The target was a pyocin activator PrtN family protein from Psychrobacter.

Target sequence: MTDTNTESILIERYQYNPLIPLKLVADDYLPEIKWETLKERARKQDLPFPVVIGGSKNRSTYHVNVKSLARWIDKVSADADKDHLSMQA

Starting binder sequence: SYSEEQEELFELLEFAREYFEQGVVYYSMRLLIVVLSELRKAGASEEEVDALKAEVREFKRSGNYSSEEAERFFAEAERMIRRL

All structures and binding outcomes described here came from computational prediction rather than measurement.

## Design 1: Loop position 24

Once V24→Q was made in the starting binder, the predicted interaction with the target was greatly strengthened. Valine, in the loop between the first two helices, had only grazed target N17. Glutamine hydrogen-bonded to it, probably because its longer side chain offered an amide partner. Binder F15 also gained contact with target W35, and binder Y27 with target I20. This design became the current lead.

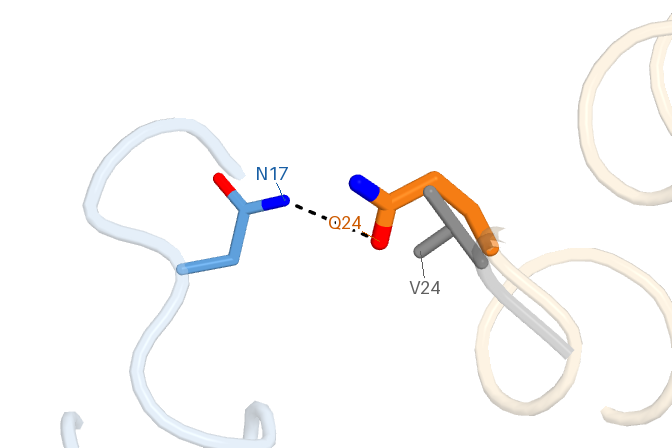
V24→Q beside target N17, with the old side chain in gray, the new one in orange and the target in blue. Each close-up shows one of several predicted models, with close polar atoms joined by dashes; the description keeps to bonds found in a majority of the models.

## Design 2: Along helix 2

Y27→I + L31→H + V34→Y + K41→E was predicted to bind far more weakly than the current lead. Isoleucine at 27 lost the tyrosine's contacts with target Y14 and I20 and its hydrogen bond to the L19 backbone. Binder H31 exchanged target K23 for P21, binder Y34 no longer touched target D27, and the charge reversal at 41 removed a salt bridge to target E32. Any of these could have contributed, and all the edits were dropped.

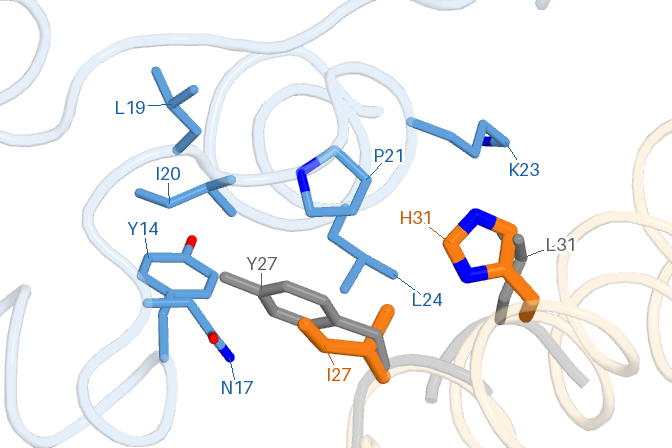
Y27→I and L31→H near target Y14, N17, I20, P21, K23 and L24.

## Design 3: Arginine 30

R30→A, compared with the current lead, was predicted to reduce affinity sharply. This helix 2 arginine had formed salt bridges with target D27 and D28. Alanine kept only the contact with target L24, while binder Y27 lost touch with target Y14 and I20. Pairing with the acidic patch evidently outweighed any repulsion from nearby target R13, and the arginine stayed.

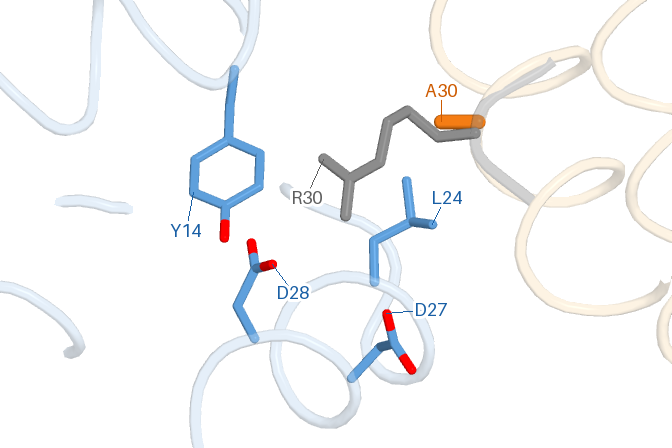
R30→A with target Y14, L24, D27 and D28.

## Design 4: Positions 2, 24 and 27

The Y2→F + Q24→R + Y27→N variant was judged strongly detrimental to predicted binding. Position 2 lay outside the interface. Arginine at 24 lost the hydrogen bond to target N17. Asparagine at 27 made its own bond to N17 and still touched target P21, but gave up Y14, I20 and L24. A small polar group was probably a poor substitute for a broad ring, though the edits were not separated. None was kept.

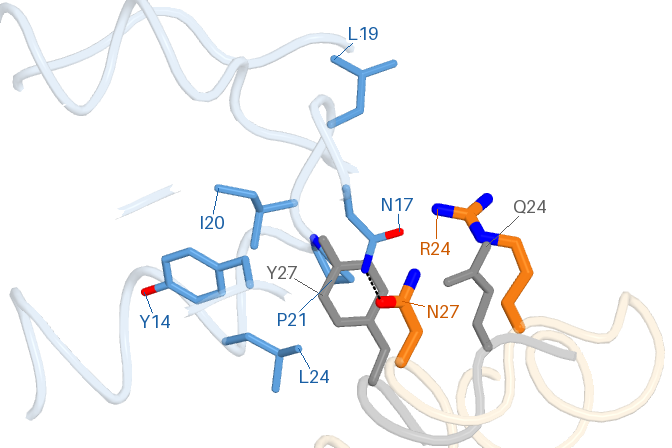
Y27→N and Q24→R near target Y14, N17, I20, P21 and L24.

## Design 5: Positions 12, 18 and 31

Computationally, the binder carrying L12→I + E18→D + L31→V bound much less favorably than the current lead. In helix 1, I12 still lay against target K23 and W35, and D18 kept the salt bridge to target R59. The shorter valine at 31 no longer reached target K23, and binder E11 lost its hydrogen bond to W35. Branching nearer the backbone at 12 and 31 may have disturbed the fit. The lead was unchanged.

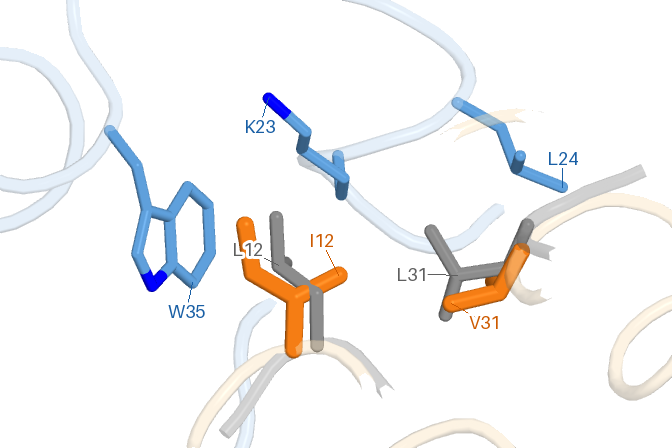
L12→I and L31→V with target K23, L24 and W35.

## Design 6: Three aromatic residues

Predicted binding after F15→M + Y27→F + F73→L was improved. Methionine at 15 kept contact with target W35 but not R59. Phenylalanine at 27, lacking a hydroxyl, gave up the hydrogen bond to the target L19 backbone yet still covered Y14, N17, I20, P21 and L24, suggesting that the ring mattered more than that bond. Position 73, in helix 4, was outside the interface. The contacts did not explain the gain, but all three edits entered the current lead.

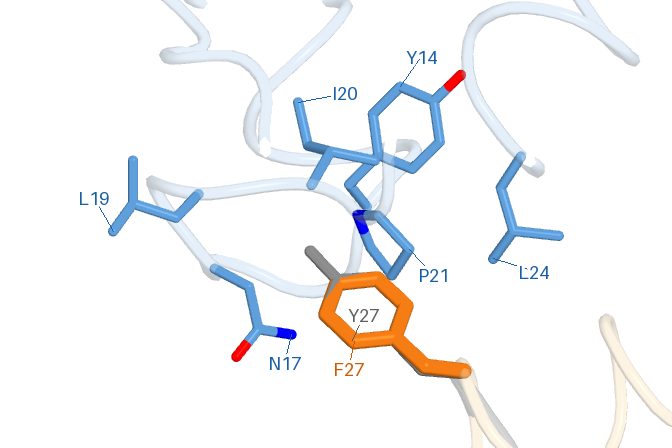
Y27→F among target Y14, N17, L19, I20, P21 and L24.

## Design 7: Positions 8, 15, 24 and 38

Once E8→F + M15→G + Q24→Y + E38→D was introduced, the predicted interaction was severely undermined. The binder could not be placed reliably on the target, so its new contacts were unknown. In the lead, E8 had hydrogen-bonded to the target E36 backbone, M15 had rested on target W35 and Q24 had bonded to target N17, while E38 sat near the like-charged target E32. Replacing several contacting residues together may have been too disruptive, and the set was discarded.

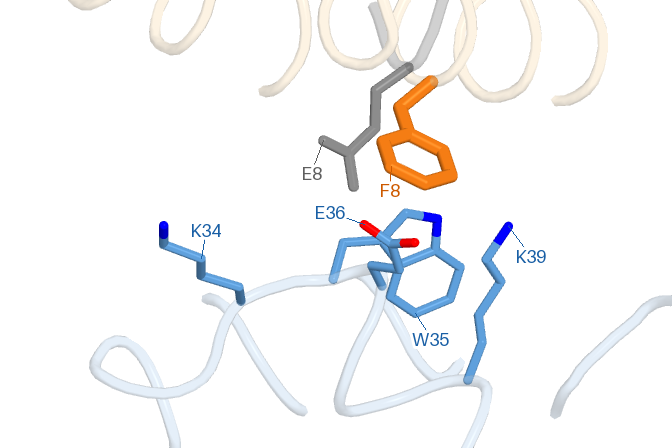
E8→F with target K34, W35, E36 and K39.

## Design 8: Serine 66

S66→P and the current lead were about equivalent in predicted binding. Neither residue at this loop position made lasting contact with the target, so proline's backbone restraint apparently mattered little to recognition. Serine was retained.

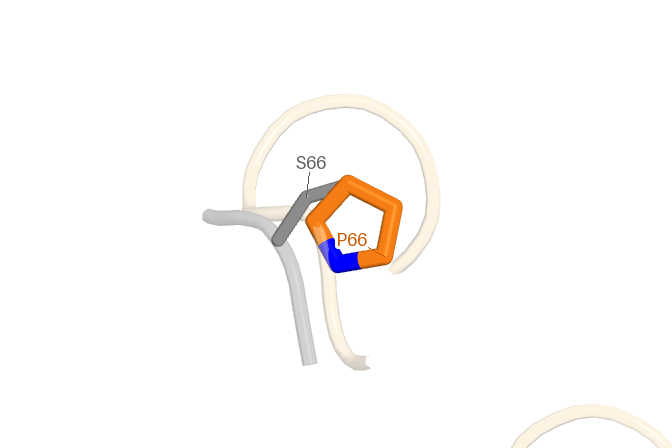
S66→P, with no target residue close enough to be drawn.

## Design 9: Positions 9, 18, 34 and 54

L9→G + E18→D + V34→I + A54→G was predicted to enhance affinity relative to the current lead. Valine at 34 had by now only skimmed the target, whereas isoleucine, one carbon larger, settled against target K23 and D27. Binder D18 preserved the salt bridge to target R59, and neither glycine engaged the target. The closer fit at 34 was a plausible but unisolated cause, and it came despite binder K41 losing its salt bridge to target E32. All four edits joined the current lead.

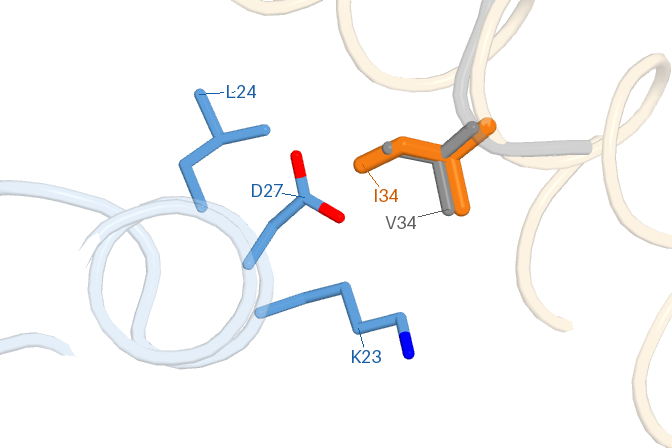
V34→I beside target K23, L24 and D27.

## Design 10: Arginine 30 revisited

R30→A, applied to the updated lead, was judged detrimental to predicted binding. Again alanine touched target L24 but could not replace the salt bridges to target D27 and D28. The penalty was smaller than in design 3, but its recurrence in a different background supported a need for positive charge here. Arginine remained.

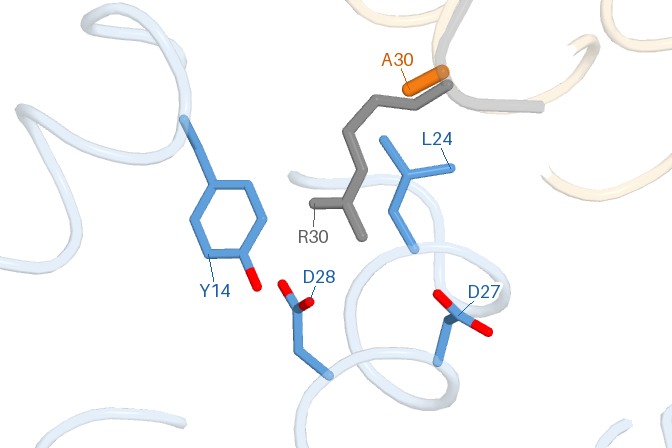
R30→A facing target Y14, L24, D27 and D28.

## Design 11: Tyrosine 19

In the model, the binder carrying Y19→F bound less favorably than the current lead. The helix 1 ring still rested against target P21, but the hydrogen bond to target H63 disappeared with the hydroxyl. The same substitution had been tolerated at binder position 27 as part of design 6. Here the hydroxyl appeared to be useful, and tyrosine was kept.

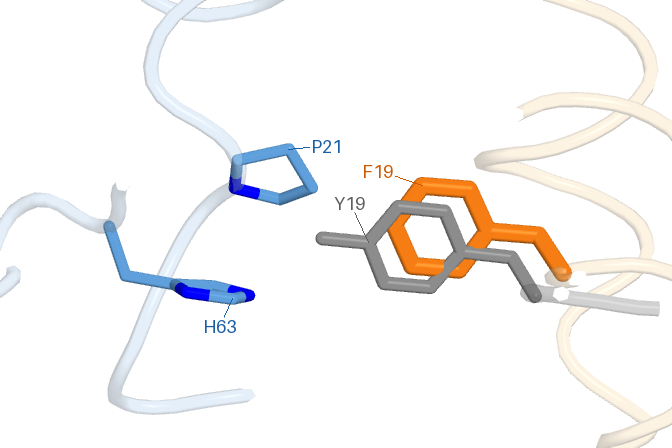
Y19→F with target P21 and H63.

## Design 12: Positions 8, 14, 27 and 34

Predicted binding after E8→Q + E14→Q + F27→M + I34→G was greatly reduced. Binder Q8 gained hydrogen bonds to target W35 and K39, while Q14 lost a marginal contact with target R59. Methionine at 27 touched only target N17, leaving I20, P21 and L24, and glycine at 34 scarcely reached target K23 and D27. Binder D18 also lost its salt bridge. The new polar bonds apparently could not offset these losses, and the edits were set aside.

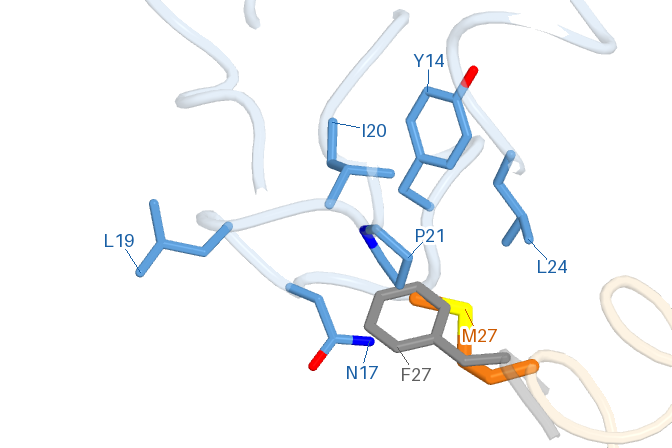
F27→M near target N17, I20, P21 and L24.

## Design 13: Arginine 57

Once R57→E was made, the predicted interaction stayed much as in the current lead. Neither side chain at this helix 3 position engaged the target, which probably explained why even a charge reversal had little effect. The edit was not adopted.

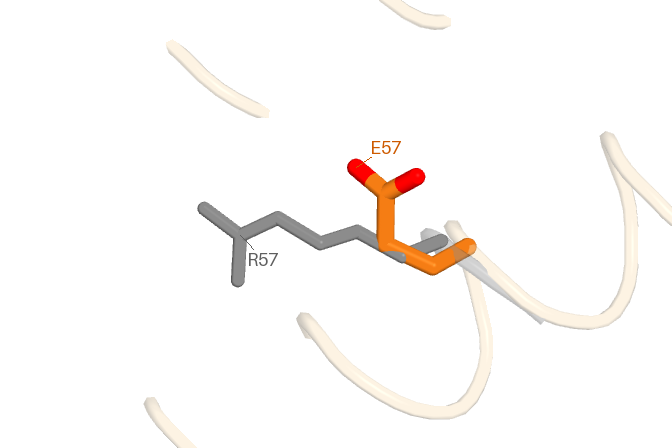
R57→E, with no target residue near enough to be shown.

## Design 14: Tyrosine 26

Y26→K gave weaker predicted binding than the current lead. This helix 2 tyrosine had hydrogen-bonded to the backbone of target R13 and lain against Y14 and Q15. Lysine kept only the Q15 contact. Its flexible chain presumably could not reproduce a flat ring holding a hydroxyl in position, so tyrosine stayed.

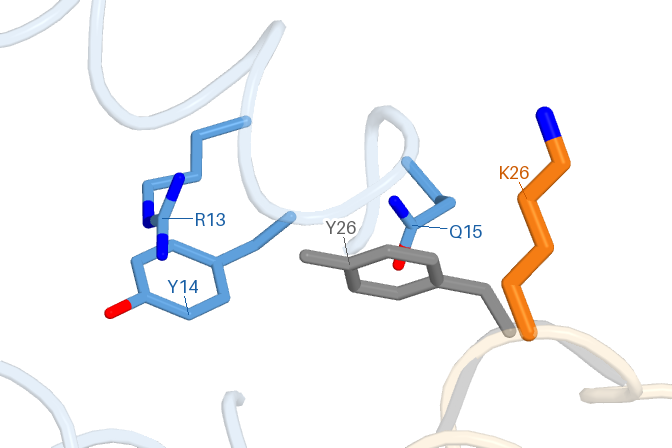
Y26→K beside target R13, Y14 and Q15.

## Design 15: Positions 11, 24 and 31

E11→Y + Q24→H + L31→Y was predicted to lower affinity substantially against the current lead. Tyrosine at 11 touched target R59 but forfeited the glutamate's hydrogen bond to target W35 and salt bridge to K39. Binder H24 still bonded to target N17, and Y31 added target P21 to its contacts with K23 and L24. Binder E8 and L12, however, both lost W35, suggesting that helix 1 had been unseated. The edits were dropped.

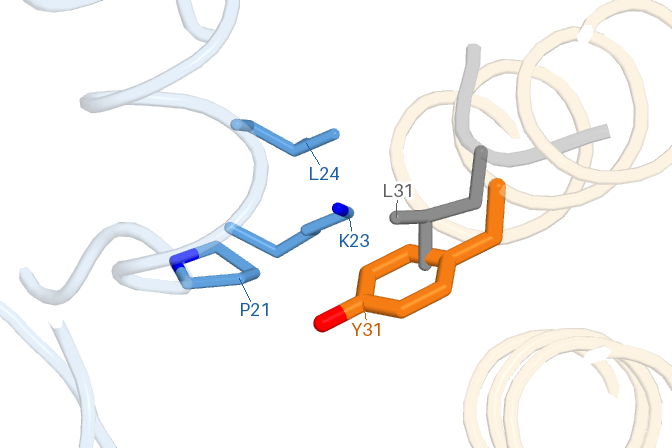
L31→Y with target P21, K23 and L24.

## Design 16: Positions 8, 24 and 31

The E8→M + Q24→H + L31→Y variant was judged highly detrimental to predicted binding. Methionine at 8 lost contact with target W35, and histidine at 24 this time only brushed target N17. Binder Y31 again spanned target P21, K23 and L24. A second large loss, now with binder E11 intact, cast suspicion on the shared edits at 24 and 31 without distinguishing between them. The lead was retained.

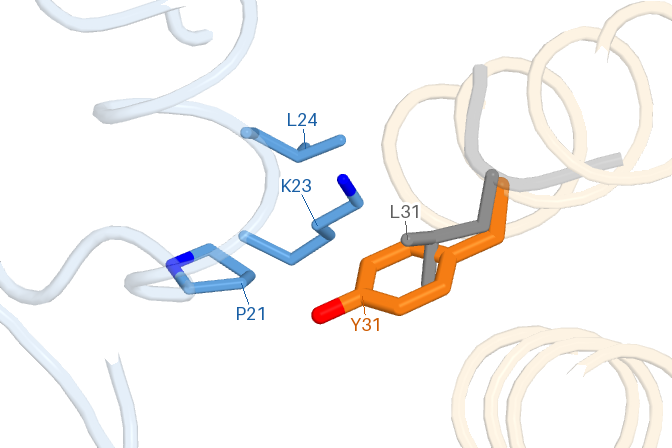
L31→Y alongside target P21, K23 and L24.

## Design 17: Positions 12, 18, 19 and 27

Computationally, the binder carrying L12→A + D18→S + Y19→A + F27→P bound far less favorably than the current lead. Binder A12 lost target W35, S18 lost the salt bridge to target R59, and A19 reached neither target P21 nor H63. Proline at 27 made only glancing contact with target Q15 and L24 and, lacking a backbone NH, may also have distorted helix 2. These smaller side chains removed much of the interface, and none was kept.

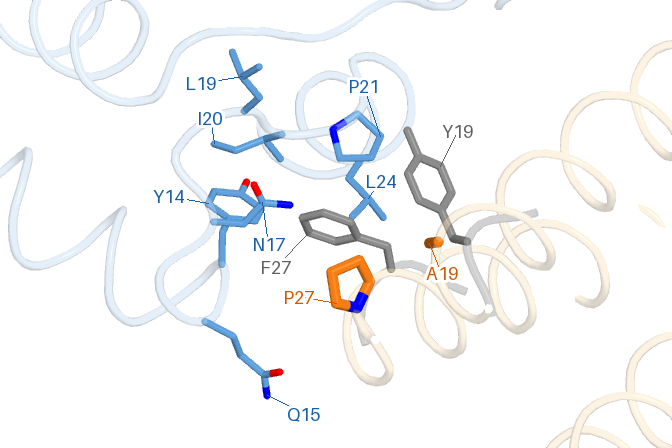
F27→P and Y19→A near target Q15, N17, I20, P21 and L24.

## Design 18: Positions 24, 27 and 30

Predicted binding after Q24→H + F27→I + R30→I was sharply reduced. No dependable bound arrangement emerged, so the new contacts could not be read. The edits replaced the amide that bonded to target N17, the ring over target I20, P21 and L24, and the charge paired with target D27 and D28. The result was consistent with earlier losses involving these positions, and the lead was unchanged.

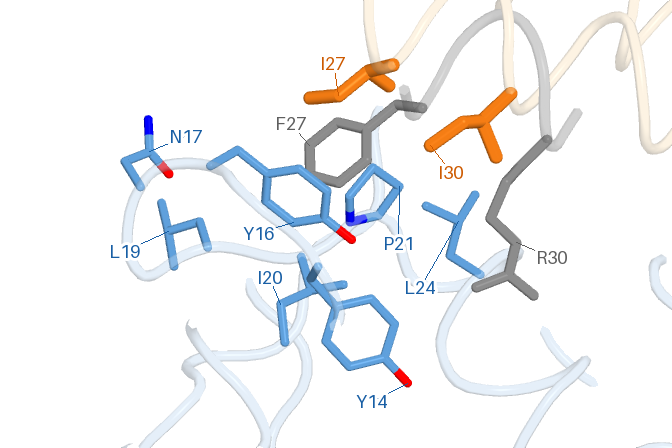
F27→I and R30→I with target Y14, N17, I20, P21 and L24.

## Design 19: Along helix 1

Once E11→D + L12→R + D18→N was introduced, the predicted interaction was greatly undermined. The shorter aspartate at 11 lost the salt bridge to target K39 and the hydrogen bond to W35. Arginine at 12 kept the leucine's contacts but brought positive charge next to target K23. Neutral asparagine at 18 could not form a salt bridge with target R59. Reach and charge both seemed mismatched, and the edits were discarded.

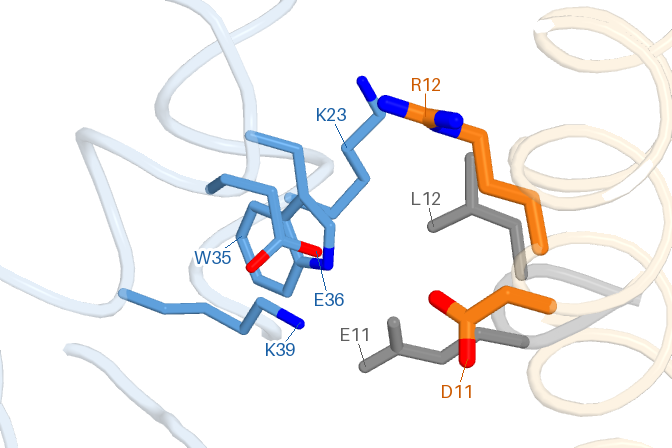
L12→R and E11→D with target K23, W35, E36 and K39.

## The final design and the target's preferences

The best design overall was design 9, predicted to bind far better than the starting binder. It carried L9→G + F15→M + E18→D + V24→Q + Y27→F + V34→I + A54→G + F73→L, and its interface was modelled with confidence.

Final binder sequence: SYSEEQEEGFELLEMARDYFEQGQVYFSMRLLIIVLSELRKAGASEEEVDALKGEVREFKRSGNYSSEEAERLFAEAERMIRRL

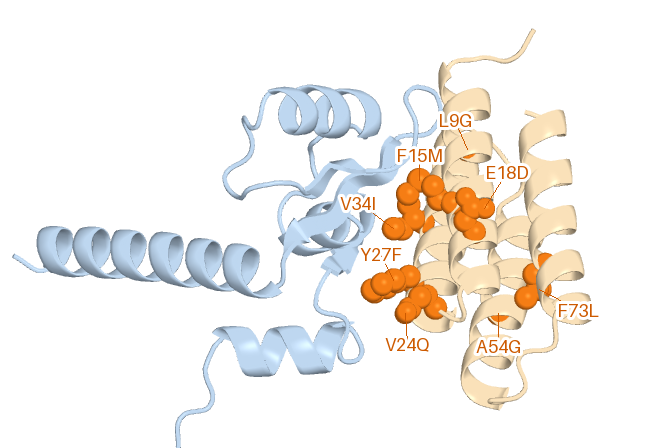
The whole final complex, with the target in pale blue, the binder in pale orange and side chains that differ from the start as orange spheres.

The predictions favored an interface carried by the binder's first two helices and their connecting loop. Single edits gave the clearest evidence, supporting glutamine at 24 to bond with target N17, arginine at 30 to pair with target D27 and D28, and tyrosines at 19 and 26 to bond with target H63 and the R13 backbone.

Combined edits pointed less directly to an aromatic ring at binder position 27, over target I20, P21 and L24, and to aliphatic side chains around target K23, namely leucines at 12 and 31 and isoleucine at 34. Binder E8, L12 and M15 rested against target W35. Acidic residues suited the target's basic ones, with glutamate at 11 reaching K39 and either glutamate or aspartate at 18 pairing with R59.

The predictions disfavored neutralizing these salt bridges, removing the hydroxyl at 19, replacing the rings at 26 and 27 with nonaromatic side chains, and placing positive charge at 12 beside target K23, though several of these changes were tried only alongside others. Edits at binder positions 57 and 66, away from the interface, made little predicted difference.